Student: The target is a DNA-binding response regulator from a Verrucomicrobiota bacterium, and the sequence may be just one domain of it. The binder is an antibody Fv, with a heavy chain (HC) and a light chain (LC), each numbered sequentially from its first residue.
Target: MCAQAMKAGAVDFLPKPVRSKKLFDCVERALTRSTEQRRHAAEKNTARRLLDLITPREFEVMQLLITGMLNKQVGGALGITEKTVKCHRGHLMQKLGVTSVAELIGLVRKAQVPPPVRSPTKVA
Starting design: VH: EVKLEESGAELVRPGASVTLSCAASGYTFTSFPIHWVKQPPVGGLEWIGTLDPKNGDTAYNQNFKGRATLTADKSSSTAYMELRSLTSEDSAVYYCTRIKIYFRGGYFVPVLYYWGQGTSVTVSS VL: DIQMTQSPSSLSASLGGKVTITCQSSQDLRKFLGWYQHKPGKGPRLLIHYTSNLQPDIPSRFSGSGSGRDYSFSISNLEPEDTATYYCLQNYSDPWTFGAGTKLELK

The two are predicted to dock like this:
């Protein structure tokens, strides 16, 4: 019944006086299922809200980790110790609910944050 | 450290209303929704609803729709639940709880992780 | 609304033994299911999120598995502290719904 009503463009077929809990719930469930694309937009919003929780230094560490740098290389790039990098890495991963760099990359992609550009001078 | 401090025990008469509070600290209050859960003296846990304090968005379990109202005050970092038209079936411990979000299998997974100590509500005639 | 059927409602088991609790949902949860421990006088405690991901402070003798509509939770090497009521919770869609709970008693 819900699927048939939604297939017929039924959003306008349910007059306002039809207020039975069962029929209303049926339409709401069908709308929820048909809005999978809205779920993807909500995931972008969630990712961005989580990224707002990390500190500027944690964000810098994150940006370097997602390029594939090892902790020591991140430390060298930021002028901090490898121990300090591990501390920032631990905190940002806890805040973002991830356990690996692979998961971190996936989360950042959901936020649609552009990847950092590697400096050409690193080759020298 | 995330803390949720709930208001004290309530003894109320049938037909009355009660407002429970949940003071949050240790994080930015508007960053995560607050959920409410009922623990009756007999039976299992029941999810009441959720409130996003950033924009005021709510969702309710149908069993509580029309009787429960979830609100928040950003300036005091406090979430509230008003329960109206109380009956003896509303006698329970009520928890506020804040989600933690994990990223697993390519999906965001919100879970009830941080819990208040619970507020006992007793409705007696 | 997603219905959750949790079995059994109660269990008695011996120290050192193993128990298994199941939850069946009315819809595919896509692994959006958690397991909670609840003891009197305390708030519920999250044990497992996303079907099988053990929380860091929870011993490895706790485990979860499942997919689709069928999920299970096991405790091995039972200890006295495991006496509690256990709940599944689906967090796939609003309204979130708990299973009815399983009261575990050790003998």
């Amino acid at each position: 019944m819900c699927a048939q009503a939604m297939k017929a463009g039924a959003v306008d077929f349910l007059p306002k006086p039809v207020r039975s809990k069962k029929l209303f719930d049926c339409v709401e469930r069908a709308l929820t299922r048909s809005t999978e694309q809205r779920r993807h937009a909500a995931e972008k919003n969630t990712a961005r809200r989580l990224l707002d929780l990390i500190t500027p230094r944690e964000f810098e560490v994150m940006q370097l980790l997602i390029t594939g740098m090892l902790n020591k290389q991140v430390g060298g790039a930021l002028g901090i110790t490898e121990k300090t990098v591990k501390c920032h890495r631990g905190h940002l991963m806890q805040k973002l609910g991830v356990t690996s760099v692979a998961e971190l990359i996936g989360l950042v992609r959901k936020a649609q944050v552009p990847p950092p550009v590697r400096s050409p001078t690193k080759v020298a | 450290e995330v803390k949720l401090e709930e208001s004290g025990a309530e003894l109320v008469r049938p037909g009355a209303s009660v407002t429970l509070s949940c003071a949050a600290s240790g994080y930015t209050f508007t960053s995560f929704p607050i959920h409410w859960v009922k623990q009756p003296p007999v039976g299992g846990l029941e999810w009441i609803g959720t409130l996003d304090p950033k924009n005021g968005d709510t969702a309710y379990n149908q069993n509580f729709k029309g009787r429960a109202t979830l609100t928040a005050d950003k300036s005091s970092s406090t979430a509230y639940m008003e329960l109206r038209s109380l009956t003896s079936e509303d006698s329970a411990v009520y928890y506020c709880t804040r989600i933690k979000i994990y990223f697993r299998g390519g999906y965001f997974v919100p879970v009830l992780y941080y819990w208040g100590q619970g507020t006992s509500v007793t409705v007696s005639s | 609304d997603i219905q959750m059927t949790q079995s059994p409602s109660s269990l008695s088991a011996s120290l050192g033994g193993k128990v298994t609790i199941t939850c069946q949902s009315s819809q595919d949860l896509r692994k959006f299911l958690g397991w909670y421990q609840h003891k009197p006088g305390k708030g519920p405690r999250l044990l497992i999120h996303y079907t099988s991901n053990l929380q860091p402070d929870i011993p490895s003798r706790f485990s979860g598995s499942g997919s689709g509509r069928d999920y299970s939770f096991s405790i091995s090497n039972l200890e006295p502290e495991d006496t509690a009521t256990y709940y599944c919770l689906q967090n796939y869609s609003d309204p979130w719904t708990f299973g009815a709970g399983t009261k575990l008693e050790l003998k």
How does this design sit on the target?

Tutor: Every structure and every binding effect we discuss is computed, not measured. In the model, HC does the work, mostly through its third CDR loop. Phe103 lies against target Val98, Glu103, Gly106, Leu107 and Lys110, and its backbone hydrogen-bonds to the backbone of target Gly97. Phe108 covers target Glu43, Thr46, Ala47, Leu50, Leu107 and Lys110. Between them, the Arg104 side chain forms a salt bridge with target Glu103 and a hydrogen bond to the backbone of target Gly97. Ile101 meets target Thr46 and Leu50, and Tyr102 rests on target Gly97. The first two HC loops gather around target Arg49, with Phe32 reaching target Leu50 and Leu53. LC makes no steady contact.

Student: Trial 1 is tyrosine in place of HC Asp52, in the second CDR loop. Asp52 forms a salt bridge with target Arg49. Suppose this edit were present. Would this binder become a poorer binder of the target?

Tutor: Yes, a poorer one is predicted, so the starting design remains the working design. Tyr52 finds no steady contact, and the pose shifts: the HC Ser31 backbone gains a hydrogen bond to target Arg49, while HC Phe32 loses target Leu50. The likely reason is that tyrosine has no negative charge to pair with the arginine.

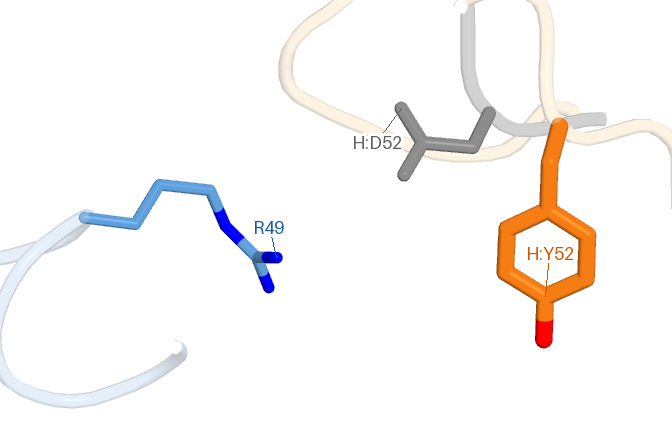
Tyrosine in place of HC Asp52, near target Arg49, with the old side chain gray, the new one orange and target residues blue. Only one of the repeated predictions is pictured each time, with dashes for its possible hydrogen bonds; a bond that most other predictions lack is treated as absent in the text.

Student: Trial 2 pairs asparagine in place of HC Gly106 with lysine in place of HC Tyr107, both in the third loop. Gly106 only grazes target Glu43 and Lys110, and Tyr107 only grazes target Glu43. I'm tempted to drop this pair from the panel. Would that mean missing a better binder?

Tutor: No, drop it; a large decline in binding is predicted. The model offers no trustworthy placement for the new side chains, so there are no new contacts to read. A lysine near target Glu43 sounds favorable on charge, so the contacts don't explain the result, and the two edits can't be separated.

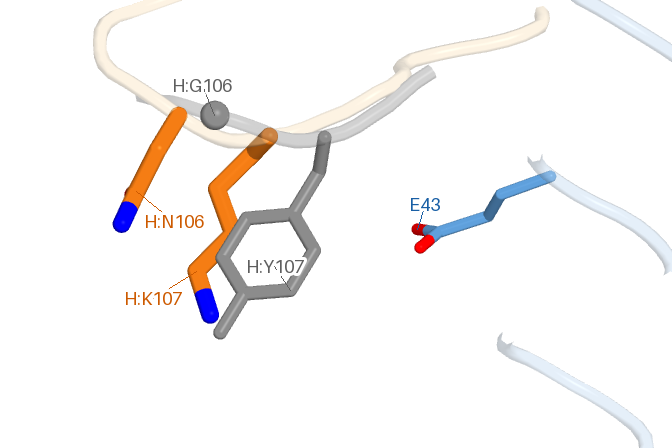
Asparagine in place of HC Gly106 and lysine in place of HC Tyr107, laid onto the earlier design's pose near target Glu43.

Student: Trial 3 puts leucine in place of HC Phe32 and leucine in place of HC Gly106. Phe32, in the first loop, rests against target Leu50 and Leu53; Gly106 has only its light touch on target Glu43 and Lys110. After these edits, does the binder bind the target more or less avidly?

Tutor: Much less avidly, by prediction, and the working design stands. Again the modelled pose is too uncertain to yield contacts. Leucine is greasy but smaller than phenylalanine and lacks its ring, which may weaken the cover over the two target leucines. The change at Gly106 could equally be to blame.

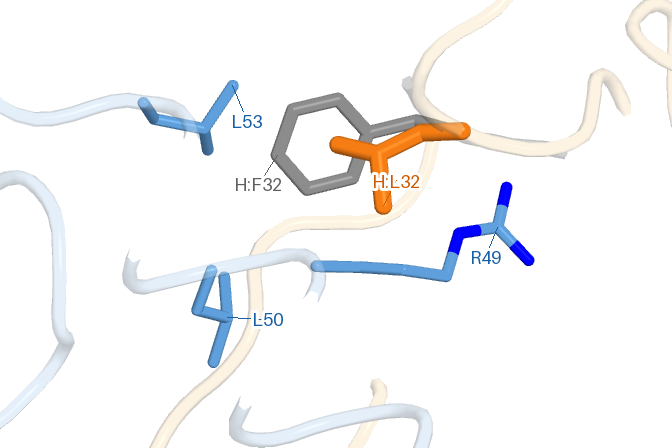
Leucine in place of HC Phe32, laid onto the earlier design's pose near target Arg49, Leu50 and Leu53.

Student: Trial 4 combines serine in place of HC Gly105 with alanine in place of LC Asp94. Neither original residue has a steady target contact. State how this double substitution alters the interaction between the binder and the target.

Tutor: The interaction is predicted to be greatly diminished. No reliable pose emerges, and since neither position touched the target beforehand, the contacts give no reason. Nor can we say which edit matters.

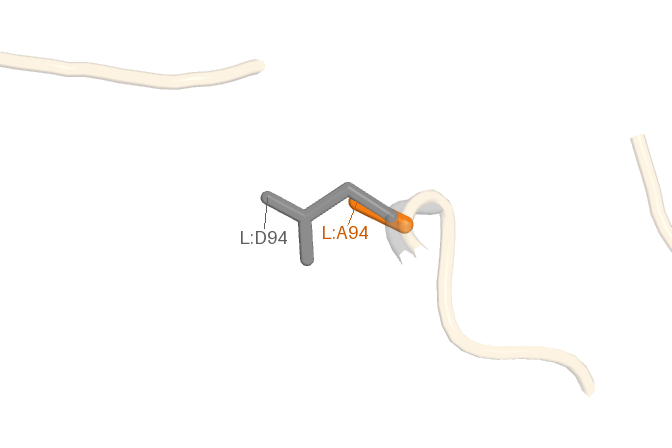
Alanine in place of LC Asp94, laid onto the earlier design's pose, with no target residue close enough to be drawn.

Student: Trial 5 is valine in place of HC Ser31, in the first loop. Ser31 lightly meets target Arg49 and Leu53. Suppose this edit were present. Would the binder become a poorer one?

Tutor: Yes, poorer, according to the prediction. Val31 does settle more firmly against target Arg49 and Leu53, but the neighboring HC Thr30 loses its backbone hydrogen bond to target Arg49. Plausibly, the extra greasy contact doesn't repay that lost polar one.

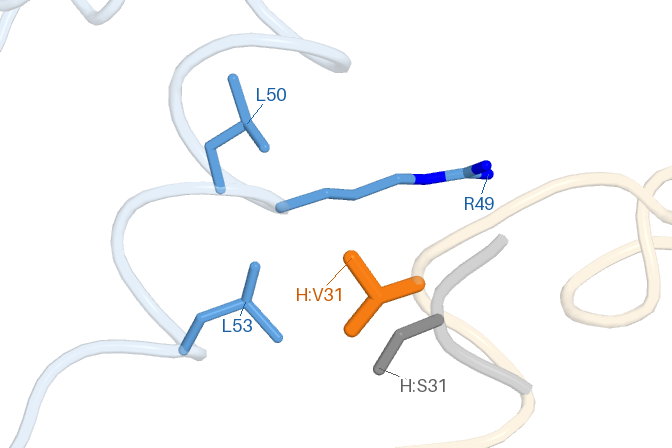
Valine in place of HC Ser31, near target Arg49, Leu50 and Leu53.

Student: Trial 6 is isoleucine in place of HC Phe29, also in the first loop, where Phe29 has no steady target contact. I'm tempted to drop it from the panel. Would that mean missing a better binder?

Tutor: Yes, keep it; better binding is predicted, and the design with Ile29 becomes the working design. Ile29 doesn't steadily touch the target either, so the contacts leave the gain unexplained.

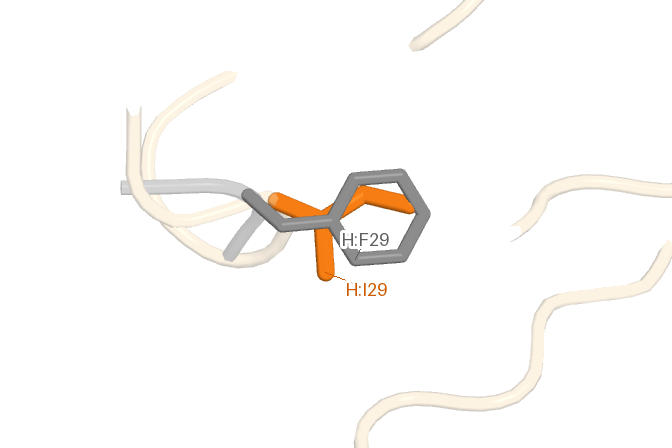
Isoleucine in place of HC Phe29, with no target residue close enough to be drawn.

Student: Trial 7, built on that design, puts leucine in place of HC Ile101 and tyrosine in place of HC Phe103. Ile101 lies on target Thr46 and Leu50. Phe103 has the broad contact you described, from target Val98 to Lys110, plus its backbone bond to target Gly97. Does the binder now bind more or less avidly?

Tutor: Far less avidly, it is predicted, so the working design is unchanged. The model can't place the new side chains with confidence. Both swaps are modest; one possibility is that tyrosine's added hydroxyl sits poorly where a purely greasy ring was, but the pair doesn't let us isolate it.

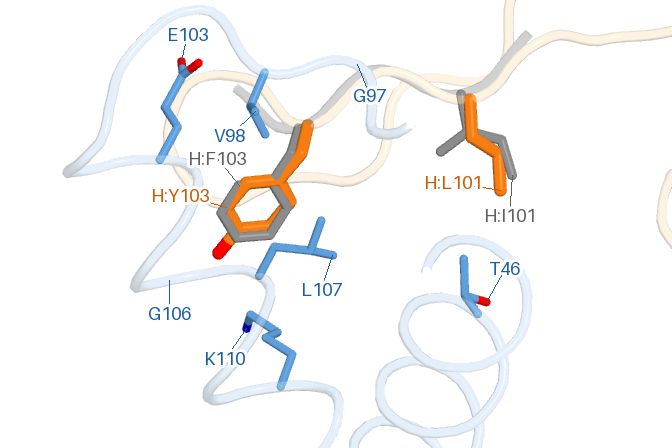
Leucine in place of HC Ile101 and tyrosine in place of HC Phe103, near target Thr46, Gly97, Val98, Glu103, Gly106, Leu107 and Lys110.

Student: Trial 8 is glutamate in place of HC Lys54, in the second loop. Lys54 lies along target Arg49 even though both are positively charged. State how this substitution alters the interaction.

Tutor: The interaction is predicted to be diminished. Yet Glu54 forms a salt bridge with target Arg49, just what charge matching would recommend. The listed contacts therefore don't account for the loss, and the working design keeps its lysine.

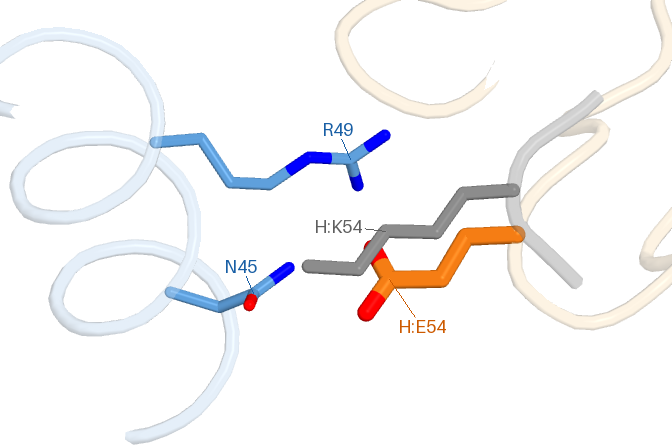
Glutamate in place of HC Lys54, near target Asn45 and Arg49.

Student: Trial 9 is glutamate in place of HC Pro110, in the third loop but without a steady target contact. Suppose it were present. Would the binder become poorer?

Tutor: No, about as good as before, by prediction. Glu110 makes no steady contact either, which fits the flat result. With no gain, the edit isn't carried forward.

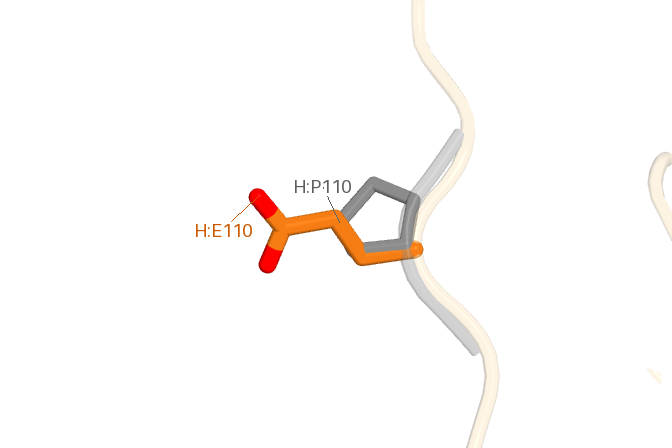
Glutamate in place of HC Pro110, with no target residue close enough to be drawn.

Student: Trial 10 joins leucine in place of HC Tyr113, late in the third loop, with serine in place of LC Arg30, in the first LC loop. Neither original residue steadily touches the target. Should I drop the pair, or would that mean missing a better binder?

Tutor: Keep it; it is predicted to bind better, and both edits join Ile29 in the working design. Leu113 and Ser30 gain no steady contacts of their own, though the pose shifts. Why that helps isn't clear from the contacts, and the credit can't be divided.

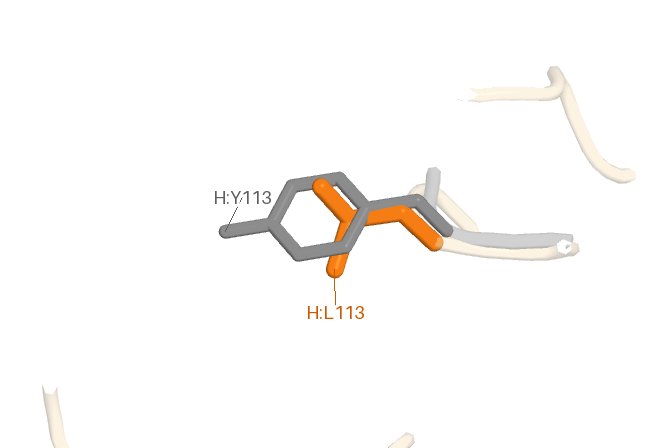
Leucine in place of HC Tyr113, with no target residue close enough to be drawn.

Student: Trial 11 is leucine in place of HC Lys100, at the start of the third loop. In the working design, the Lys100 side chain hydrogen-bonds to the backbone of target Gln94. After this edit, is binding more or less avid?

Tutor: Much less avid, the prediction says. Leu100 has no steady target contact. Leucine's side chain can't hydrogen-bond, so losing that link is the likely reason.

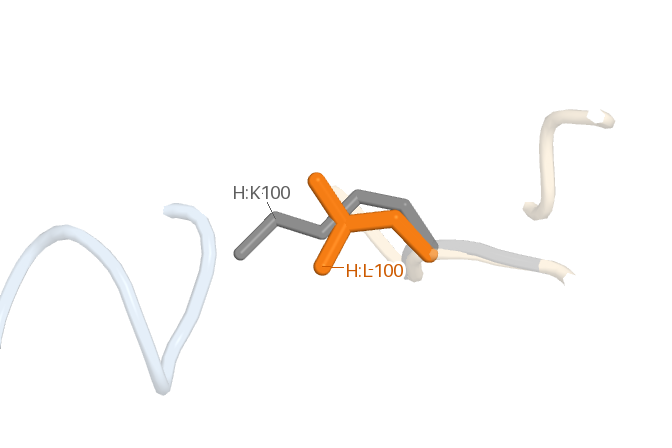
Leucine in place of HC Lys100, with the old binder laid onto the new pose and no target residue close enough to be drawn.

Student: Trial 12 puts glycine in place of HC Tyr102 and methionine in place of HC Phe103. Tyr102 rests on target Gly97; Phe103 keeps its broad contact and backbone bond. State how the pair alters the interaction.

Tutor: It is predicted to be severely diminished, with no dependable pose to inspect. The edits remove two aromatic rings from the center of the interface, which probably costs contact, though their shares are unknown.

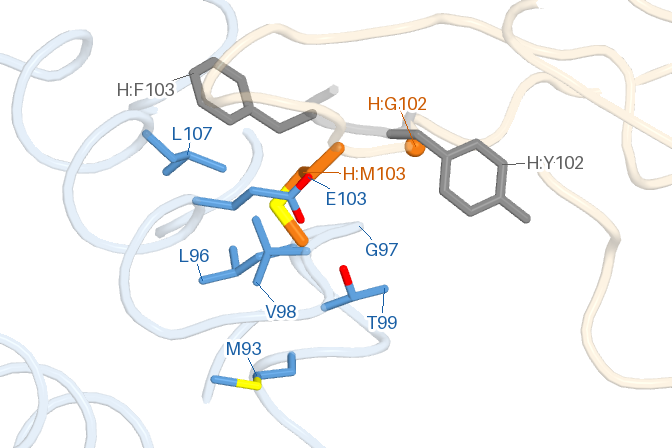
Glycine in place of HC Tyr102 and methionine in place of HC Phe103, laid onto the earlier design's pose near target Met93, Leu96, Gly97, Val98, Thr99, Glu103 and Leu107.

Student: Trial 13 is leucine in place of HC Phe108, which covers target Glu43, Thr46, Ala47, Leu50, Leu107 and Lys110. Suppose it were present. Poorer binder?

Tutor: Yes, a poorer one is expected from the model. Leu108 keeps only target Glu43 and Thr46. The smaller side chain presumably can't span the surface the ring covered.

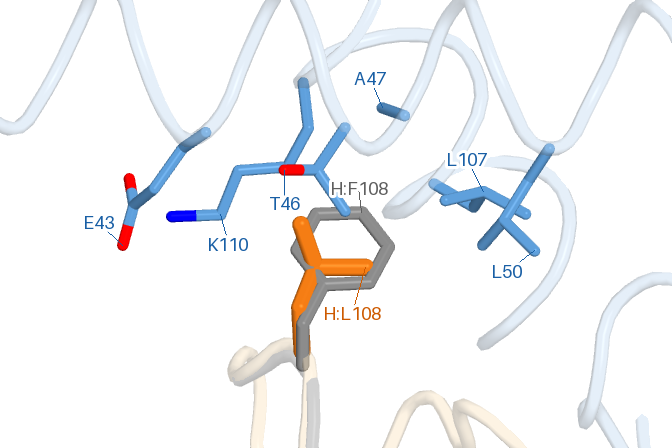
Leucine in place of HC Phe108, near target Glu43, Thr46, Ala47, Leu50, Leu107 and Lys110.

Student: Trial 14 pairs lysine in place of HC Arg104 with phenylalanine in place of HC Gly106. Arg104 holds target Glu103 and the backbone of target Gly97; Gly106 now just brushes target Lys110. If I drop the pair, do I miss a better binder?

Tutor: No, drop it; binding is predicted to fall sharply. No pose is firm enough to show new contacts. Lysine keeps the positive charge, so charge loss isn't the answer. The bulky ring at Gly106 may fit badly, but that remains a guess.

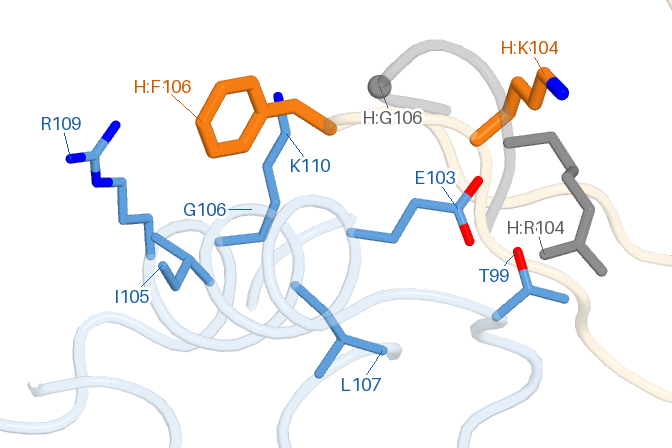
Lysine in place of HC Arg104 and phenylalanine in place of HC Gly106, laid onto the earlier design's pose near target Thr99, Glu103, Ile105, Gly106, Leu107, Arg109 and Lys110.

Student: Trial 15 puts tyrosine in place of HC Ser31 and isoleucine in place of HC Phe32. Ser31 lightly meets target Arg49 and Leu53; Phe32 covers target Leu50 and Leu53. More or less avid?

Tutor: Far less avid, by prediction. Tyr31 gains a backbone hydrogen bond to target Arg49 and contact with target Asp52 and Leu53, but Ile32 reaches only target Leu53. Losing the ring's cover over target Leu50 may outweigh those gains, though the edits came together.

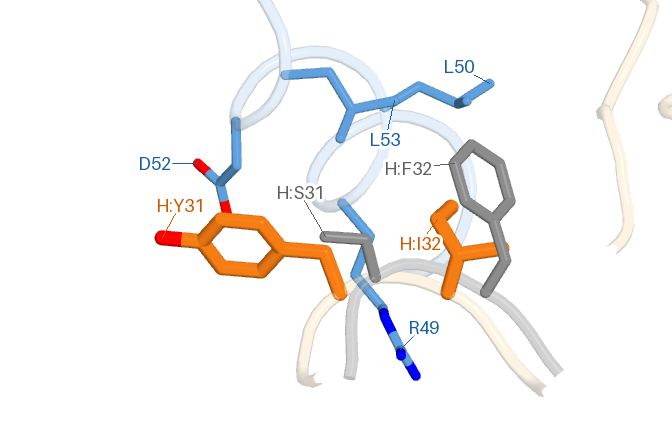
Tyrosine in place of HC Ser31 and isoleucine in place of HC Phe32, near target Arg49, Leu50, Asp52 and Leu53.

Student: Which design is best overall?

Tutor: The one from trial 10, with HC Ile29, HC Leu113 and LC Ser30. It is predicted to bind far better than the starting design, and its modelled interface is confident.
Final design: VH: EVKLEESGAELVRPGASVTLSCAASGYTITSFPIHWVKQPPVGGLEWIGTLDPKNGDTAYNQNFKGRATLTADKSSSTAYMELRSLTSEDSAVYYCTRIKIYFRGGYFVPVLLYWGQGTSVTVSS VL: DIQMTQSPSSLSASLGGKVTITCQSSQDLSKFLGWYQHKPGKGPRLLIHYTSNLQPDIPSRFSGSGSGRDYSFSISNLEPEDTATYYCLQNYSDPWTFGAGTKLELK

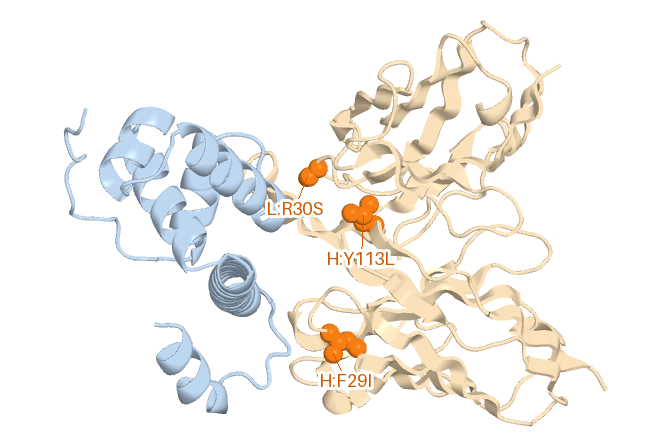
The whole final complex, with the target pale blue, the binder pale orange and the side chains that differ from the start as orange spheres.

Student: So what does this target want from a binder?

Tutor: The predictions favor large aromatic side chains on its greasy helix surface. Phe108 has the clearest support, since leucine alone weakens predicted binding. Phe32 and Phe103 point the same way, but their replacements were only tried in pairs, as were those of Ile101, Tyr102 and Arg104. Around target Arg49, keep the negative charge of Asp52 and a small polar Ser31. Keep Lys54 too: a salt bridge gained there still came with weaker predicted binding. Lys100 should retain a side chain able to hydrogen-bond to the backbone of target Gln94.

Avoid replacing Gly106: asparagine, leucine and phenylalanine all appeared in pairs predicted to be far worse, though never alone. And don't treat residues away from the target as free choices. Position 110 tolerated a change, the pair at HC Gly105 and LC Asp94 did not, and every predicted gain came from edits without steady target contacts.